Q: The target is holo-[acyl-carrier-protein] synthase from Oscillospiraceae: MLRCGCDIIEIERIKKSMEDPRFLQRVFTAGERDYFTQKNSAPQTVAGVFAAKEALVKLVGTGFRGLSFTDIEVVHTPQGKPYYRLAPRAAARLGDYEQLDLSISHDTGRAMAVAVCL

The starting antibody Fv, numbered sequentially along each chain, is: VH: QVQLVQSGAEVRKPGASVTVSCKTSGYTFTNFDMVWVRQAPGQGLEWMGVINPNNGETYFAQKFKGRVTLTRDTSTSTVFMELSSLRSDDTAIYYCARGINKKYYRGKFSPLFFWGQGTLVTVSS VL: DIVMTQSPLSLPVTPGEAASISCRSSQSVVDSDGDTFLDWYLQKPGQSPQLLIYLLEYRHTGVPHRFSGSGSGTEFTLKISRVEAEDVGVYYCMQALEGYTFGQGTKVEIK

In silico complex, binder last:
């Protein structure tokens, strides 16, 4: 069955949250933080990855209660396409799906992400 | 519909080899590991090995290392299990089973969500 | 190798009653991130095994809520709150931390 989730967030909200280093450690994996460093920690990049985590949480719904955002990892192909990597406990909440896909976009003020599975 | 359809029953003599095929449909073949499990008559389940169909990498239970070969044909979405140097205690039903989508699952070994119908291999002189 | 030991090996039940199957591992099946790699399978008479519960507690799609899994790093329990006639078969626990190892099986049958 087709399911989706999406999230949109103000980049300025993320820029403010980045002032607290605990935000980055609580929300993002080491691999994601390394990726941000490669992108000069641009707030739009961080906001896009954050929106992607929220989009997946919305796709799963209440079944995601009690999990950490670090159980959801956003990874990029060499061509720059984002995709999800999930800890086993997070994958268990999603279940067995043929495909799980992700798109991230932003403009000057907002970032958004869409998650789709079927 | 996800389907795993195995080849038919086989009879072999001790010392021979056998190949069981598992033809898949209803999903993207290369995204899911394929696991082989056997069950001797009246006995429990015993894991043999696993293959990643995308790159052909395999990992085997120690008991079967050196006797089991797992291969795949991506053009036909089929996995093959070959067991060599057969003995009478290799008489069993052999199952293929599909794991979870490795594109998003970080665990090395996955739950086995779909199982083939089983293939009886009888080894007798 | 991780050894999985089930008890009981035979479990006669009356429909409508609860049933409980125990599984014990020779070493922890929990990884460094805290995930418990313990699954339960049912093999109905004449059929292939089917997944019931994976990663300790998660029901596979379509598995009735009367089935539940619980446990710690080495001791695990499958519970069936109200056994139905269609629940007969052999139940296997399986660890998936280091390869795959099945328990011996527990045969559930109507008495």

A: Every structure and outcome here is a computed prediction, not a laboratory measurement.

Q: What do heavy-chain Tyr27Trp, Tyr104His and Arg106Pro do together with light-chain Tyr58Phe?

A: They are predicted to destabilize the complex greatly against the starting reference. In CDR-H3, heavy-chain Tyr104 and Arg106 both pair their backbones with target Leu86, and Arg106 forms a salt bridge with target Glu73. Histidine and proline keep none of these bonds. Light-chain Phe58, lacking a hydroxyl, loses a hydrogen bond to target Arg93.

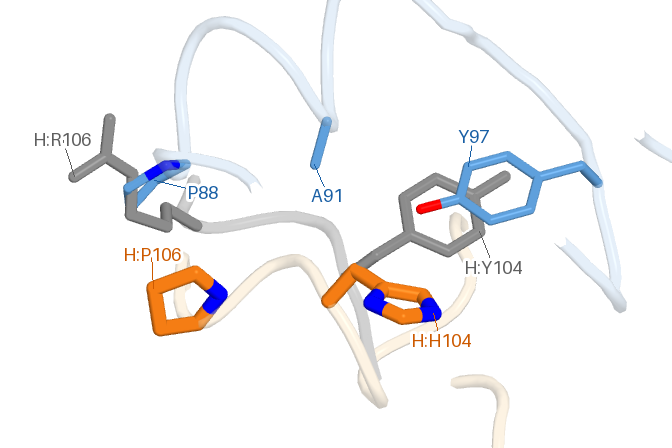
Heavy-chain Tyr104His and Arg106Pro, with old side chains in gray overlaid on new in orange, and target Pro88, Ala91 and Tyr97 in blue. Throughout, dashed lines are the polar contacts of just the one model drawn; the text goes by what most predictions agree on, which may be fewer bonds.

Q: What about heavy-chain Asn101Tyr and Tyr104Ile with light-chain Phe37Gly and Leu55Ala?

A: Severe destabilization is predicted, with no reliable binding arrangement. Light-chain Phe37 and Leu55 originally rest against target Pro88, so shrinking them may remove support, but the heavy-chain mutations could matter as much.

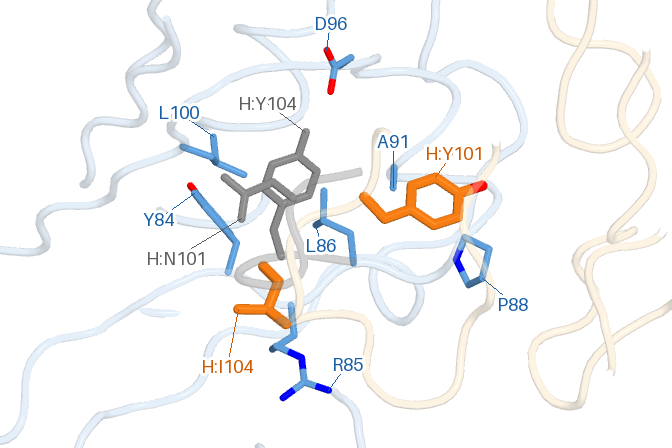
Heavy-chain Tyr104Ile and Asn101Tyr overlaid on the reference pose, with target Leu86, Asp96 and Leu100.

Q: And heavy-chain Arg98His and Asn101Asp with light-chain Leu55Tyr and Tyr58Leu?

A: This set is predicted to destabilize the complex sharply, and its placement is uncertain. It removes heavy-chain Arg98, the salt-bridge partner of target Asp96, and may bring a repelling negative charge near target Glu98.

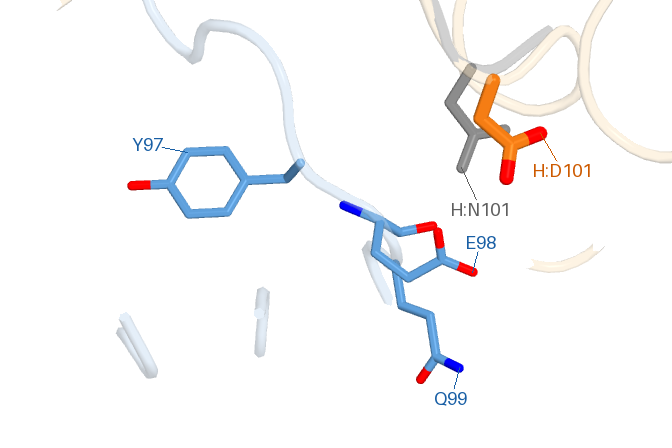
Heavy-chain Asn101Asp overlaid on the reference pose, with target Tyr97, Glu98 and Gln99.

Q: How do heavy-chain Lys103Val and Tyr105Ile fare in CDR-H3?

A: The complex is predicted to be strongly destabilized. Heavy-chain position 103 only grazes the target either way. Heavy-chain Ile105 keeps the tyrosine's contact with target Ala91 but loses Pro88, while neighbouring heavy-chain Tyr104 stops packing against target Leu86, Ala91 and Leu94. The branched side chains may reshape the loop.

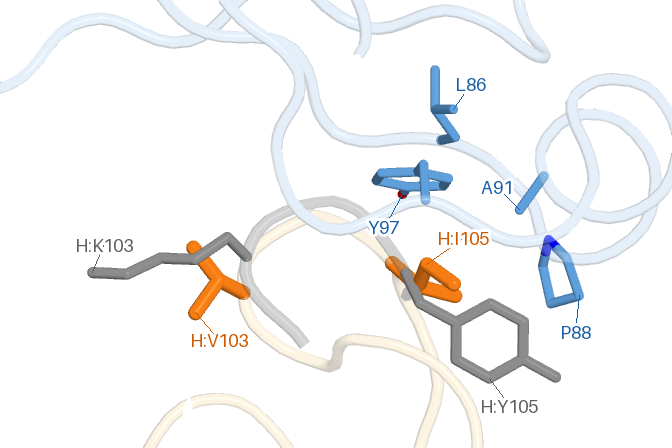
Heavy-chain Tyr105Ile and Lys103Val with target Leu86, Pro88 and Ala91.

Q: What does heavy-chain Asn101Gly do alone?

A: It is predicted to destabilize the complex. The asparagine's hydrogen bond to the target Glu98 backbone disappears, and heavy-chain Tyr104 trades its packing against target Leu86, Ala91 and Leu94 for Tyr97. That suggests the asparagine helps position the loop.

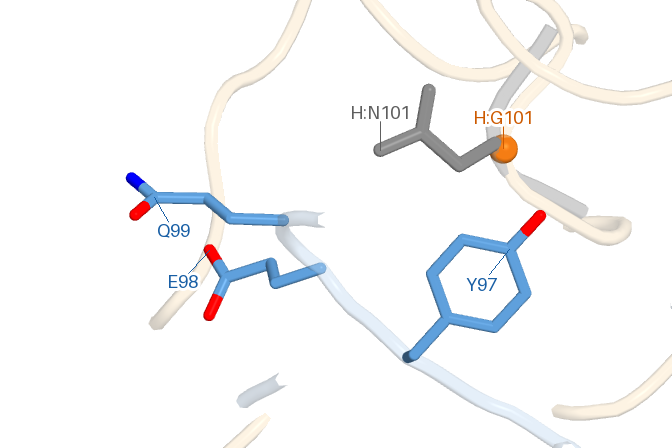
Heavy-chain Asn101Gly with target Tyr97, Glu98 and Gln99.

Q: What follows from heavy-chain Tyr104Phe, Tyr105Arg and Arg106Glu with light-chain Leu55Ile?

A: They are predicted to destabilize the complex greatly, leaving no dependable pose. Phenylalanine lacks the hydroxyl that presumably bonds to the backbone of target Gly95 and Tyr97, and glutamate could repel target Glu73.

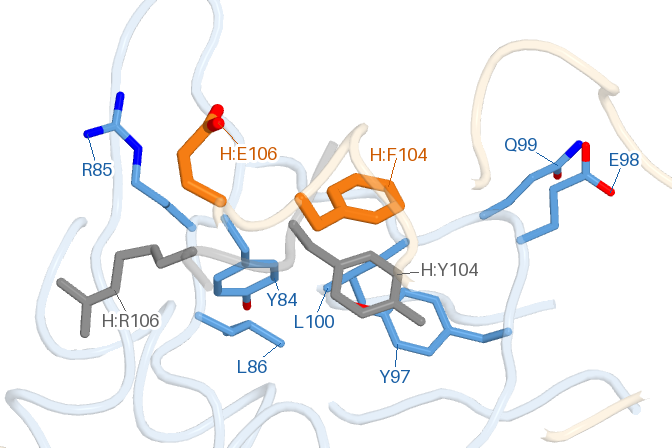
Heavy-chain Tyr104Phe and Arg106Glu with target Arg85, Leu86 and Tyr97.

Q: What does heavy-chain Gly107Ala do in CDR-H3?

A: It is predicted to stabilize the complex, and this variant becomes the reference. Both residues merely brush target Pro88, so contacts do not explain the gain. Alanine may restrict the loop's flexibility.

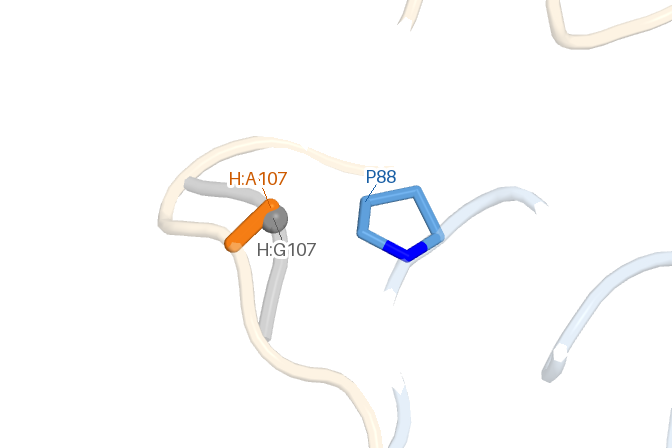
Heavy-chain Gly107Ala with target Pro88.

Q: And heavy-chain Lys102Asn with light-chain Leu55Val in CDR-L2?

A: Together they are predicted to stabilize the complex, and both join the reference. The lysine has no lasting contact, whereas heavy-chain Asn102 makes a backbone hydrogen bond to target Arg85, as heavy-chain Tyr105 now does too. The valine keeps contact with target Pro88 and adds Arg89. Neither mutation can be credited alone.

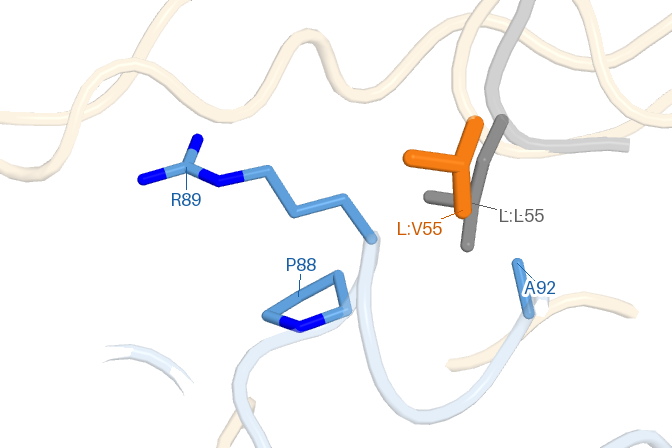
Light-chain Leu55Val with target Pro88, Arg89 and Ala92.

Q: How about heavy-chain Arg106Tyr with light-chain Gly34Lys in CDR-L1?

A: A large destabilization is predicted. Tyrosine still lies against target Arg85 but loses the arginine's salt bridge to target Glu73 and hydrogen bonds to target Thr70 and Leu86. Lysine loses the glycine's backbone bond to target Arg89 and brings a like charge near it.

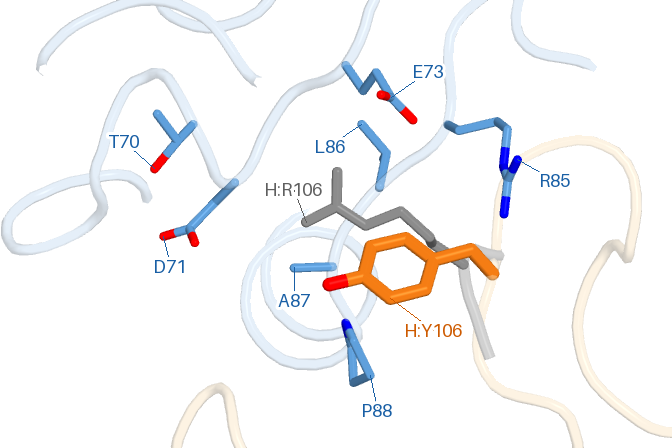
Heavy-chain Arg106Tyr with target Thr70, Glu73, Arg85 and Leu86.

Q: What happens with heavy-chain Tyr104Gln and light-chain Val55Thr?

A: The pair is predicted to destabilize the complex. Glutamine keeps the backbone pairing with target Leu86 and finds new hydrogen bonds, but loses the ring's packing against target Leu86, Leu94 and Leu100. Polar bonds seem a poor substitute among these leucines, though threonine also loses contact with target Arg89.

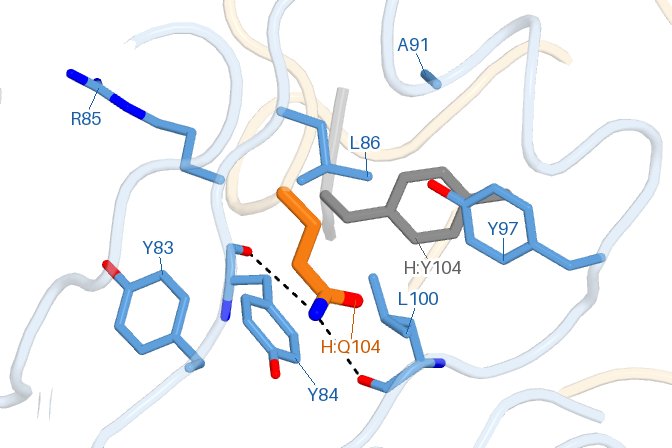
Heavy-chain Tyr104Gln with target Tyr84, Leu86 and Leu100.

Q: And heavy-chain Ile100Thr with light-chain Asp35Phe?

A: These are predicted to destabilize the complex severely, with no trustworthy pose. The isoleucine only skims the target, whereas light-chain Asp35, in CDR-L1, holds target Arg89 by a salt bridge and a hydrogen bond. Phenylalanine's side chain can make neither, so it is the likelier cause.

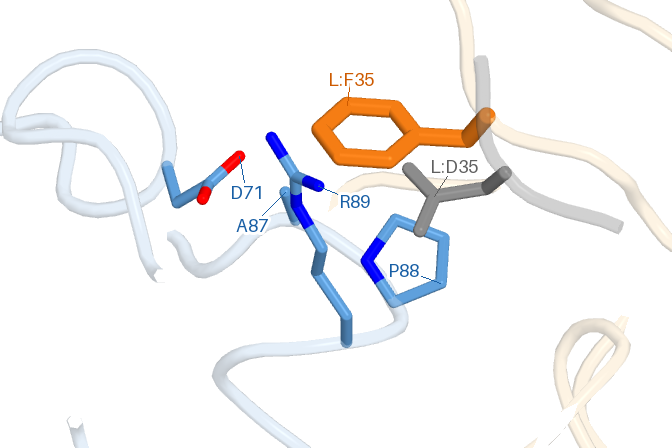
Light-chain Asp35Phe with target Pro88 and Arg89.

Q: What of heavy-chain Ile100Ala, Lys103Phe and Ala107Gly with light-chain Val55Leu?

A: The prediction is a strongly destabilized complex, too uncertain in pose to show new contacts. Two mutations reverse changes adopted earlier, which may contribute, but the four effects cannot be separated.

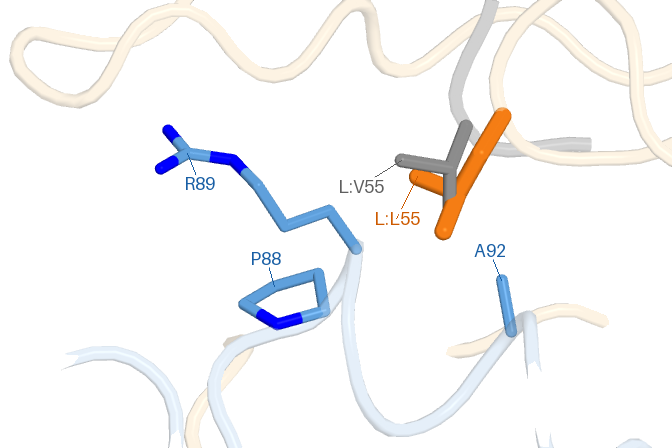
Light-chain Val55Leu with target Pro88, Arg89 and Ala92.

Q: How do heavy-chain Thr28Lys, Asn102Gln and Arg106Trp fare with light-chain Val55Glu?

A: They are predicted to destabilize the complex greatly, again without a reliable pose. Tryptophan cannot replace the salt bridge to target Glu73, and the hydrogen bonds from heavy-chain Thr28 to target Glu98 may suffer too.

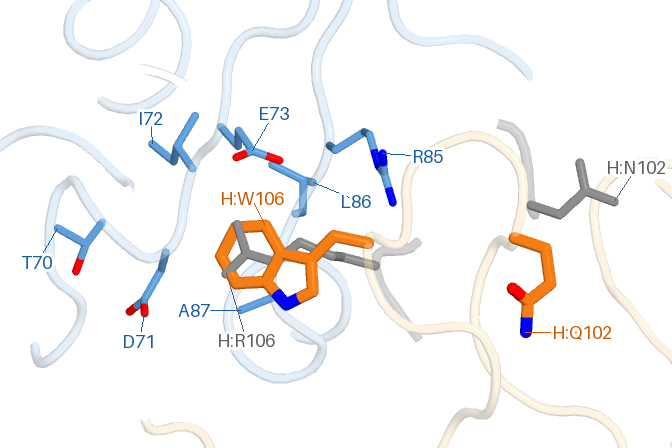
Heavy-chain Arg106Trp and Asn102Gln with target Glu73, Arg85 and Leu86.

Q: What about heavy-chain Tyr105Arg with light-chain Asp35Glu?

A: Sharp destabilization is predicted. Arginine loses the tyrosine's packing against target Pro88 and Ala91, and heavy-chain Tyr104 loses its packing against target Leu86 and Leu94. Glutamate retains the salt bridge to target Arg89 but not the aspartate's packing or hydrogen bond, so keeping the charge does not preserve the fit here.

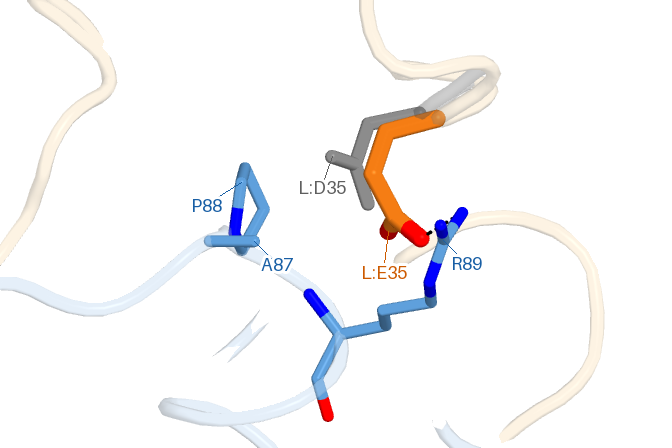
Light-chain Asp35Glu with target Ala87, Pro88 and Arg89.

Q: And the trial combining heavy-chain Tyr27Asn, Asp33Asn, Asn55Asp and Ile100Ala, across all three CDRs?

A: This combination is predicted to stabilize the complex and becomes the reference. Heavy-chain position 27 still just brushes target Glu98, positions 33 and 55 have no lasting contact before or after, and Ala100 gives up the isoleucine's faint contacts. Nothing in these contacts explains the gain.

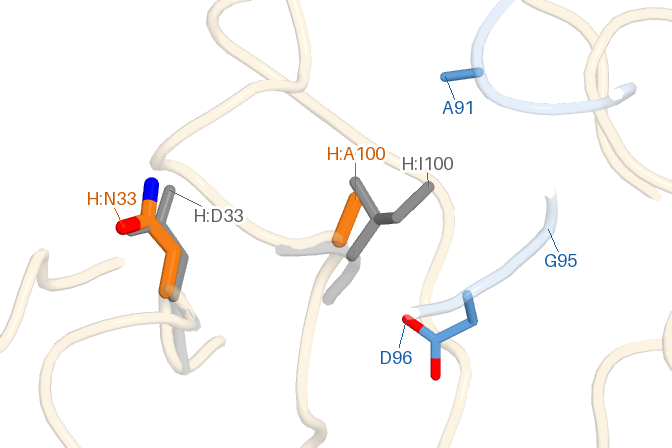
Heavy-chain Ile100Ala and Asp33Asn with target Ala91, Gly95 and Asp96.

Q: What do heavy-chain Thr28Asn, in CDR-H1, and light-chain Gly34Tyr do?

A: They are predicted to destabilize the complex. Heavy-chain positions 28 and 31 lose their hydrogen bonds to target Glu98, and light-chain position 34 loses its backbone bond to target Arg89. A new salt bridge from heavy-chain Arg98 to target Glu98 apparently does not compensate.

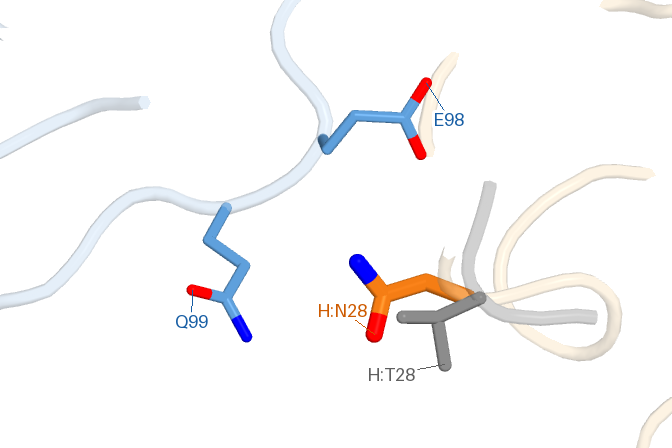
Heavy-chain Thr28Asn with target Glu98 and Gln99.

Q: What does heavy-chain Tyr104Trp do alone?

A: It is predicted to destabilize the complex greatly. Tryptophan keeps the backbone pairing and leucine contacts, and adds packing against target Ala91 and Tyr97. However, the tyrosine's hydrogen bonds to the backbone of target Gly95 and Tyr97 vanish, as do bonds from heavy-chain Asn31, Asn101 and Tyr105. The site seems to need both tyrosine's size and its hydroxyl.

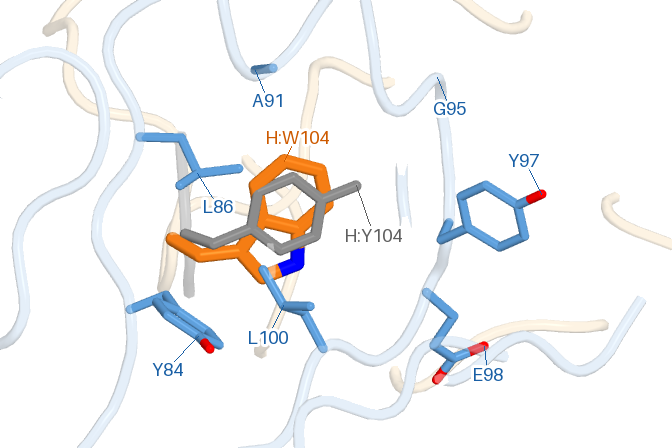
Heavy-chain Tyr104Trp with target Leu86, Gly95, Tyr97 and Leu100.

Q: Which design is best overall?

A: The current reference, carrying heavy-chain Tyr27Asn, Asp33Asn, Asn55Asp, Ile100Ala, Lys102Asn and Gly107Ala with light-chain Leu55Val. Together these are predicted to stabilize the complex greatly relative to the start: VH: QVQLVQSGAEVRKPGASVTVSCKTSGNTFTNFNMVWVRQAPGQGLEWMGVINPNDGETYFAQKFKGRVTLTRDTSTSTVFMELSSLRSDDTAIYYCARGANNKYYRAKFSPLFFWGQGTLVTVSS VL: DIVMTQSPLSLPVTPGEAASISCRSSQSVVDSDGDTFLDWYLQKPGQSPQLLIYVLEYRHTGVPHRFSGSGSGTEFTLKISRVEAEDVGVYYCMQALEGYTFGQGTKVEIK

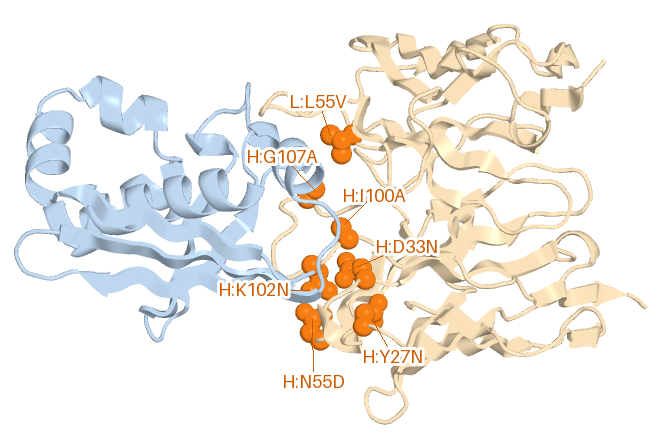
The whole final complex, with the target pale blue, the binder pale orange and side chains that differ from the start as orange spheres.

Q: What does this target want from a binder?

A: The predictions favor a CDR-H3 that pairs its backbone with target Leu86. On the heavy chain, they favor Tyr104, with a ring for the target's leucines and a hydroxyl for its backbone; aromatic Tyr105 against target Pro88 and Ala91; and positive Arg106 facing target Glu73. Polar heavy-chain Thr28 and Asn101 bond to target Glu98, while heavy-chain Arg98 meets target Asp96. Around target Pro88 and Arg89, they favor light-chain Gly34, short acidic Asp35 and compact nonpolar Val55.

They disfavor replacing these anchors, even with similar residues, or putting glycine at heavy-chain position 101, although among the anchors only heavy-chain 101 and 104 are tested singly. The predicted gains come from keeping the central contacts and adjusting their surroundings, as with alanine at heavy-chain position 107.